Designing a minibinder against ribosome-binding factor A

The surface this binder covers spans helices, strands and loops, with hydrophobic side chains set among charged ones. It belongs to ribosome-binding factor A from a Tissierellia bacterium.

Target sequence: MKQQRLKKIAEEIKRIVSQTLMTEMKDPRLPAIVTINSVDVTADLKSATIYVSALGSDDFDREEMIAVLNGAKGFFRQQIGKNLKVYNTPDPTFVYDDSIVRGMEMDELLRKISHDTEPQPESDLSDDQDR

Starting binder: SMKEELKKIARMLINILREKQKNYEGKIGDAKKGIELLKKLMEKADELTEKELKMIINQQVELYIAIRQGASIEEIAEKVKELIELIKEILN

Backbone model:
């Protein structure tokens, strides 16, 4: 399987699962907002690893969240199969990944420190024009 | 609340898009429109349904992830365009 096609398939799975989470998952054990950070698909299309995190709740049980999502993997596989034009429907597995949420927390902290509009050097990003 | 989460991410994206626009010499073609609509979104967040809030937050996060993962200018611009179209559809 060409790497470019695998990337397109992973992006489509991300879209399908994200929409399914928004519209079909009403389990109270899930945080209010579950985000999909990335999807990795094996070249043989047998497996998809779906990296997820949560927003808007600090008190959720991440192991319980993951157990709920993986307990519903058959339903997610069905949604992927309905909407993805491939010969094999990958089996999804959900894994918690807090890297994006931690990045957002860091960005928000940096914004609060500089909330008086002083220019902020953000991760060596050039926000001044002399760099 | 989802309303406050939406506003927090909107403020974050506004700051990021302003910085990226400077660094990319305006190559994110819809960045100014995106900033304008994010500001309007923050003002009207109390008028949105739970479903609308979730849709917008998900698209905001998609843009944030693309930026933080070093996506190309073209990918970022596409995500900005997608966010703009969603906000327009919801706010009419």
């Amino acid at each position: 399987m060409k790497q470019q096609r695998l990337k397109k398939i992973a992006e489509e799975i991300k879209r399908i699962v994200s929409q399914t989470l928004m519209t079909e998952m009403k389990d109270p054990r899930l945080p209010a907002i579950v985000t999909i950070n990335s999807v990795d698909v094996t070249a043989d299309l047998k497996s998809a690893t779906i990296y997820v995190s949560a927003l808007g709740s600090d008190d959720f049980d991440r192991e319980e969240m993951i157990a709920v999502l993986n307990g519903a993997k058959g339903f997610f596989r069905q949604q992927i199969g309905k909407n993805l034009k491939v010969y094999n429907t990958p089996d999804p597995t959900f894994v918690y990944d807090d890297s994006i949420v931690r990045g957002m927390e860091m960005d928000e902290l940096l914004r609060k420190i500089s909330h008086d509009t002083e220019p902020q050097p953000e991760s060596d990003l050039s926000d001044d024009q002399d760099r | 609340s989802m309303k406050e989460e939406l506003k927090k991410i909107a403020r974050m994206l506004i700051n990021i898009l302003r910085e990226k626009q400077k660094n990319y010499e305006g190559k994110i073609g819809d960045a100014k429109k995106g900033i304008e609509l994010l500001k309007k979104l923050m003002e009207k967040a109390d008028e949105l349904t739970e479903k609308e809030l979730k849709m917008i937050i998900n698209q905001q996060v998609e843009l944030y992830i693309a930026i933080r993962q070093g996506a190309s200018i073209e990918e970022i611009a596409e995500k900005v365009k997608e966010l703009i179209e969603l906000i327009k559809e919801i706010l009419n």

The binder is a 92-residue helical protein that meets the target mainly through helices 1 and 3. All structures here are computed, and each change's effect is inferred from how a prediction model rates the interface, not from measurement. Every substitution is in the binder, and each variant is compared with the best design so far, called the reference.

What does E5N/K22Y/R68E do to the starting design? It is predicted to destabilize the complex greatly, and no reliable pose emerges. In the reference, binder Glu5 rests on target Leu55, Lys22 only grazes the target, and Arg68 forms a salt bridge with target Asp107. Glutamate at 68 would set acid against acid, a plausible cause, though the three effects cannot be separated.

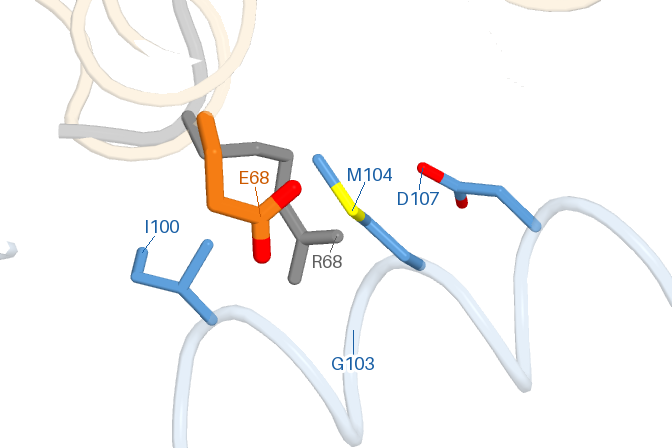
R68E laid onto the reference pose near target Met104 and Asp107, with the old side chain gray, the new one orange and target residues blue. Only one of the repeated predictions is pictured each time, with dashes for its possible hydrogen bonds; the text counts only contacts that most of the models share.

How does N58H/Y64R/I65D, all in helix 3, fare? Predicted affinity is far lower, with no trustworthy pose. Binder Asn58 ordinarily lies against target Met22, Tyr64 against Ile100, Met104 and Asp107, and Ile65 against Asn37 and Ile100. Two new charges beside target Ile100 probably suit that greasy patch poorly.

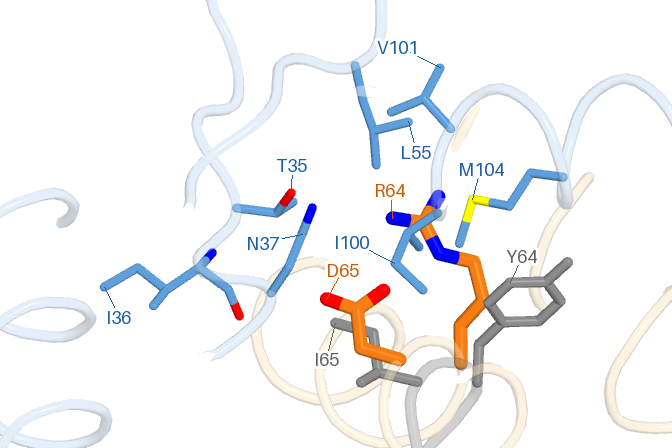
Y64R/I65D laid onto the reference pose near target Asn37, Ile100 and Met104.

What about Y64S alone? This is predicted to destabilize the complex severely, leaving its arrangement uncertain. Besides packing, binder Tyr64 hydrogen-bonds to target Asp107 and the backbone of Gly103 and Met104. Serine keeps a hydroxyl but presumably lacks the reach and broad surface to do the same work.

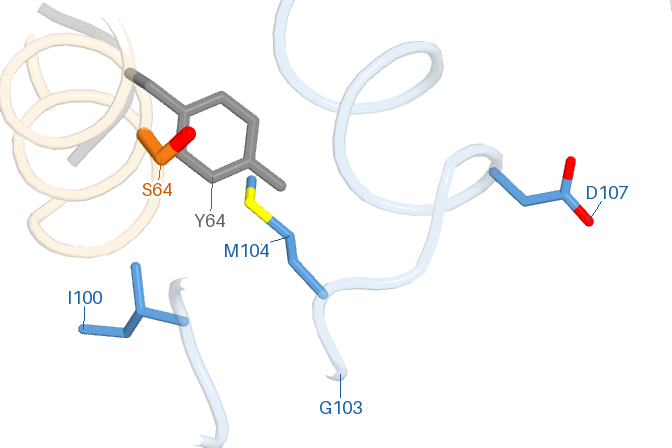
Y64S beside target Ile100, Gly103, Met104 and Asp107.

Does Q69N/E75R make a difference? Predicted affinity is about the same, so the reference stays. Binder position 69 loses a glancing contact with target Asn37, while position 75, in helix 4, trades a brush with Lys7 for a salt bridge to Glu11. A new ion pair need not pay, perhaps because water competes for exposed charges.

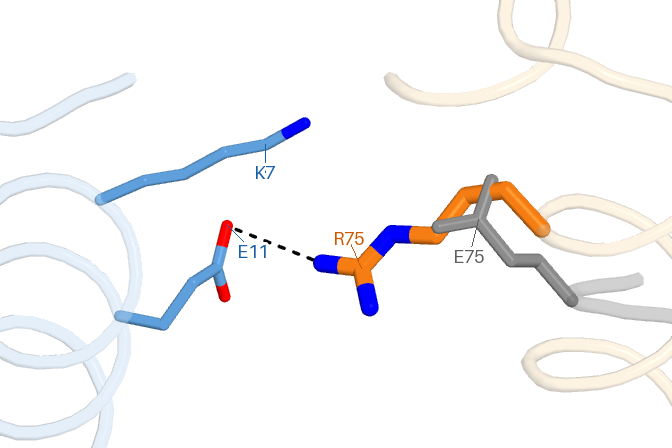
E75R beside target Lys7 and Glu11.

What follows from M2L, at the start of helix 1? The complex is predicted to be about as stable as before. Binder Leu2 leans on target Ile33 just as methionine does, so either hydrophobic side chain seems adequate.

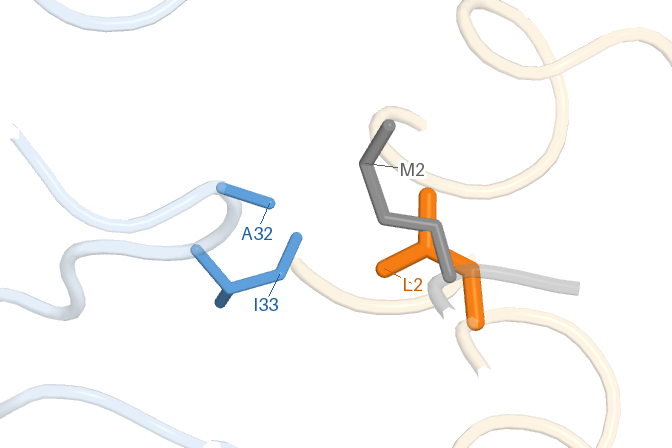
M2L beside target Ala32 and Ile33.

How does R68E/E82A compare? Predicted affinity falls sharply, and the binder cannot be placed reliably. Binder Glu82 has no lasting target contact to lose, whereas Arg68 pairs with target Asp107. Both variants containing R68E behave alike, which points to the charge reversal without isolating it.

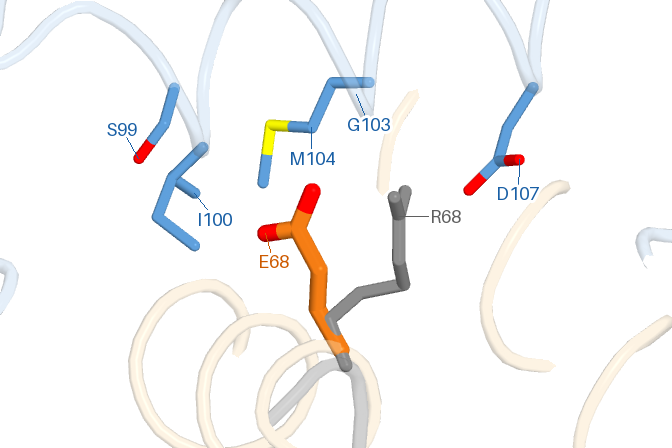
R68E laid onto the reference pose near target Ile100, Met104 and Asp107.

What is the effect of M12K/N23D/E82D? It is predicted to destabilize the complex. Binder Met12, in helix 1, lies across target Met104 and Asp107. Lysine keeps the Met104 contact, hydrogen-bonds to its backbone and pairs with Glu108, while positions 23 and 82 stay out of steady contact. The pose shifts, parting binder Lys8 from target Glu108, Asn58 from Met22 and Val61 from Met104. The new polar bonds may not repay the cost of placing a charge against methionine.

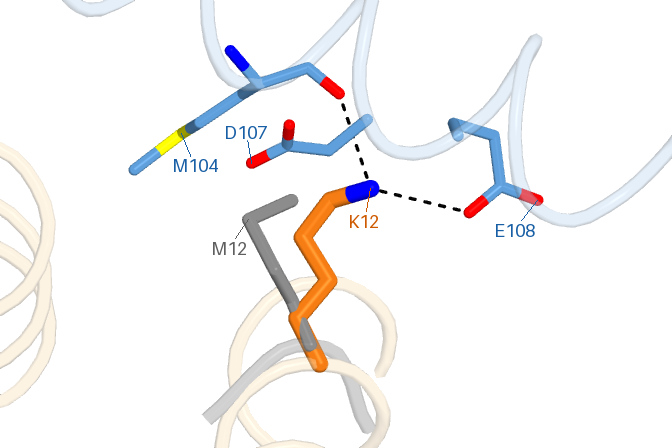
M12K beside target Met104, Asp107 and Glu108.

What happens with E5P/E62A? Predicted affinity is much lower. Binder Pro5 leaves target Leu55 and merely skims Gly56, and Ala62, in helix 3, cannot keep the salt bridge to target Lys14. The binder shifts, again losing those contacts at Asn58 and Val61. Proline may also disturb helix 1, so either substitution could be responsible.

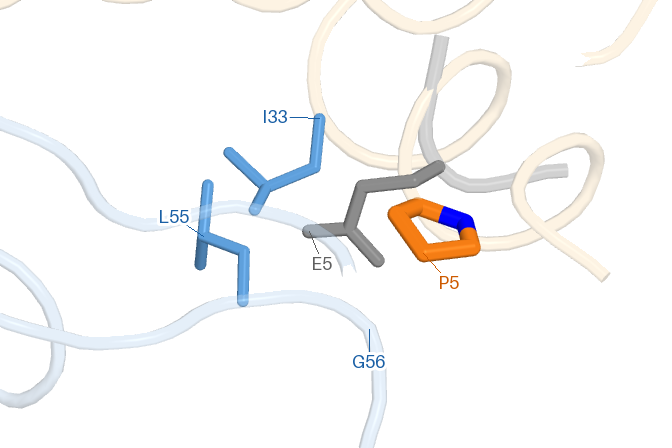
E5P beside target Ile33, Leu55 and Gly56.

Does E19N/N23Y, farther along helix 1, alter the picture? Predicted stability hardly moves. Neither binder position holds a steady target contact before or after, so even the large new ring appears to add nothing.

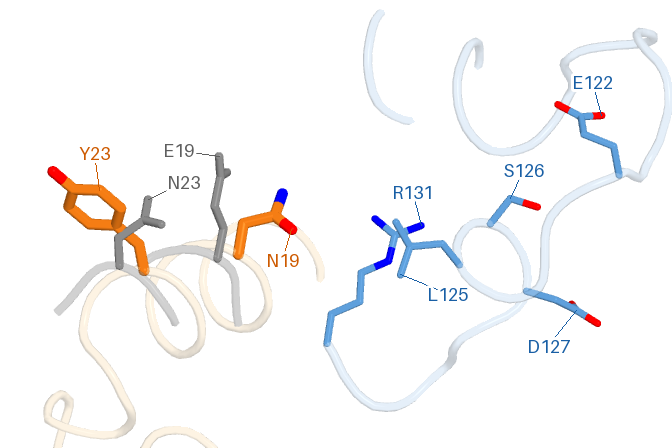
E19N/N23Y with target Glu122, Leu125, Asp127 and Arg131.

And the charge reversal E19R? Predicted affinity is essentially unchanged. Binder Arg19, like the glutamate it replaces, finds no regular partner on the target, which probably explains why its charge matters so little.

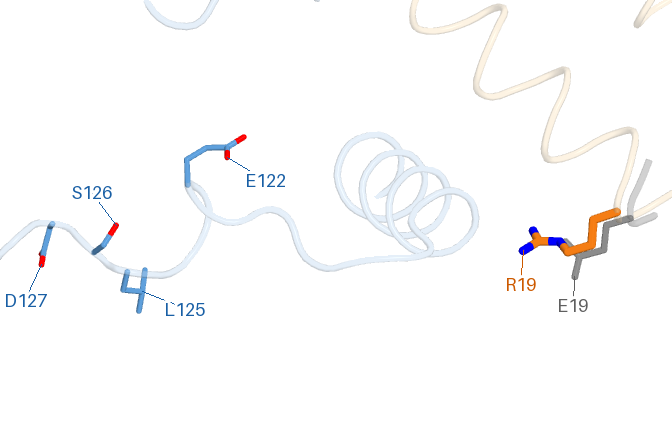
E19R with target Glu122, Leu125 and Asp127.

What comes of M12L/N15F/E62D? It is predicted to stabilize the complex and becomes the reference. Binder Leu12 retains the contacts with target Met104 and Asp107, and Asp62 retains the bridge to Lys14. Where binder Asn15 only grazed target Arg111, Phe15 settles against Leu110, Arg111 and Ser114. The pose shifts, bringing binder Ile16 onto target Asp107. The ring's added packing is a likely contributor, though it is not tested alone. The contacts at binder Lys8, Asn58 and Val61 lost with M12K/N23D/E82D disappear here too, so they seem dispensable.

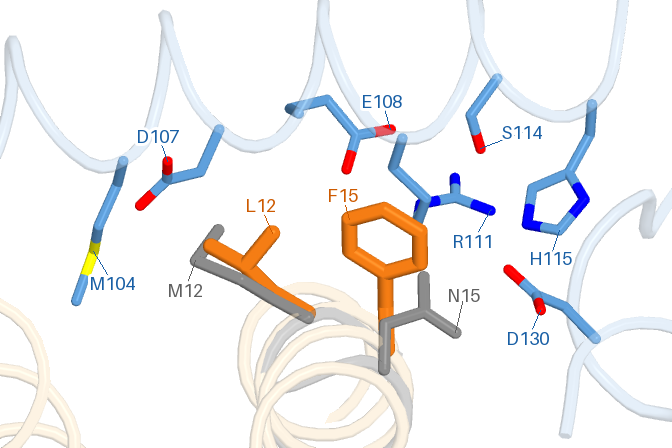
M12L/N15F beside target Met104, Asp107, Arg111 and Ser114.

How does E5N fare by itself on this new reference? Predicted affinity is lower. Binder Glu5 now lies along target Ile33 and Leu55, but asparagine meets only Gly56. Glutamate's extra carbon may let it reach those hydrophobic neighbors, and asparagine is also less favorable in a helix.

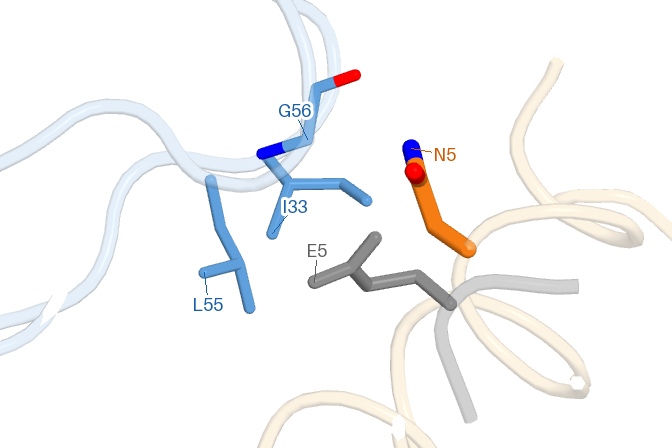
E5N beside target Ile33, Leu55 and Gly56.

What does L12Y/Y64M do? The complex is predicted to be strongly destabilized. Binder Tyr12 keeps leucine's partners and adds a hydrogen bond to target Asp107, but Met64 touches only Met104 and has none of tyrosine's hydrogen bonds. Elsewhere, binder Ile9 leaves target Met104, Phe15 leaves Ser114, and Glu75 approaches the like-charged Glu11. Given Y64S, losing Tyr64 is the likelier cause, although bulk at 12 may contribute.

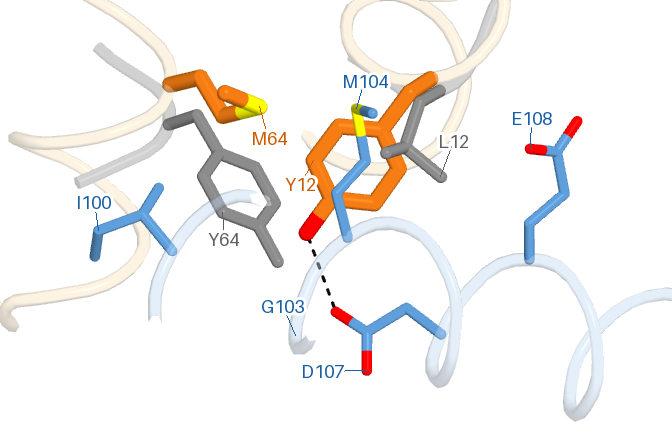
L12Y/Y64M beside target Ile100, Gly103, Met104 and Asp107.

Where does M2I/G34A lead? Predicted affinity is higher, and both substitutions are carried forward. Binder Ile2 adds target Ala32 to the existing Ile33 contact, while Arg11 gains packing against target Arg111 and Ile16 leaves Asp107. Binder position 34 makes no steady target contact, but alanine may steady helix 2 better than glycine. Either substitution could account for the gain.

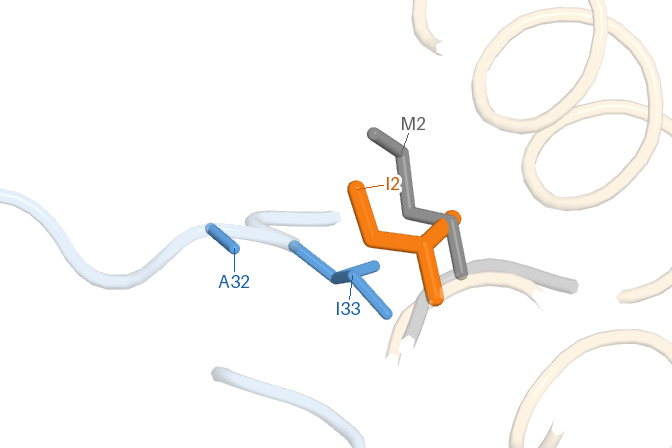
M2I beside target Ala32 and Ile33.

What about N58Q, in helix 3? It is predicted to stabilize the complex, making this variant the reference. Binder Asn58 by now only brushes target Met22, Val34 and Thr35. Glutamine fits against Ser18 and Thr35 and hydrogen-bonds to the backbone of Ile36. One more carbon apparently brings the amide within reach of the target strand.

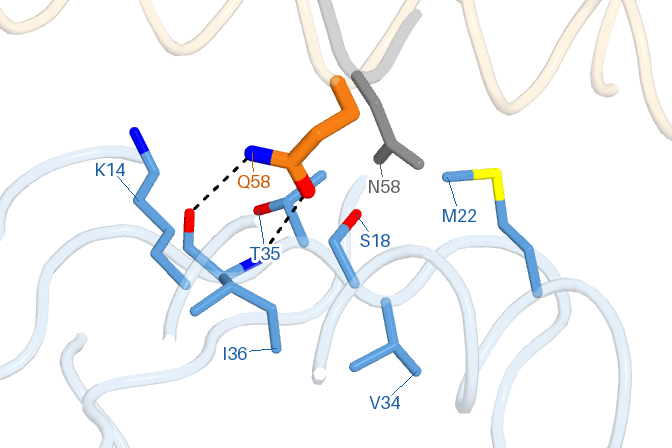
N58Q beside target Ser18, Thr35 and Ile36.

How does R68K compare? Predicted affinity stays about level, and the reference keeps arginine. Binder Lys68 preserves the salt bridge with target Asp107. Alongside the R68E variants, this suggests that positive charge matters more here than the particular side chain.

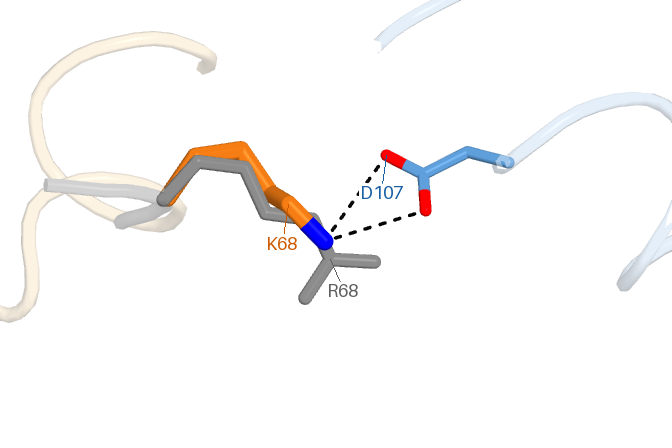
R68K beside target Asp107.

The best design overall carries M2I/M12L/N15F/G34A/N58Q/E62D. Its predicted affinity is far higher than that of the starting design, and its interface is modelled with confidence.

Final binder: SIKEELKKIARLLIFILREKQKNYEGKIGDAKKAIELLKKLMEKADELTEKELKMIIQQQVDLYIAIRQGASIEEIAEKVKELIELIKEILN

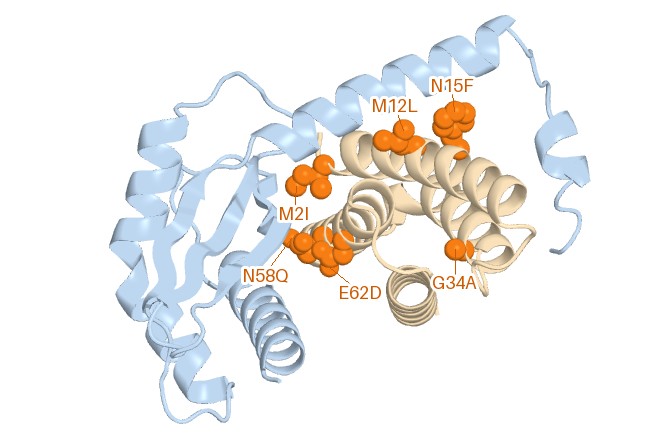
The whole final complex, with the target pale blue, the binder pale orange and side chains that differ from the start as orange spheres.

Against this target, the predictions favor a binder that grips the helix running from Ile100 to Ser114. Binder position 64 calls for tyrosine, which both packs and hydrogen-bonds there, and position 68 for arginine or lysine facing target Asp107. Hydrophobic side chains at binder positions 12, 15 and 65, namely leucine, phenylalanine and isoleucine, cover more of that helix, though their support comes from combined substitutions.

On the neighboring surface, the predictions favor glutamine at binder position 58 to reach the target Ile36 backbone, glutamate at 5 along target Ile33 and Leu55, a hydrophobic residue at 2, and probably an acid at 62 facing target Lys14. They argue against replacing Tyr64 or shortening Glu5 and, less directly, against an acid at 65 or 68, lysine at 12 and proline at 5. The changes tried at binder positions 19, 23, 69 and 75 bring no predicted gain.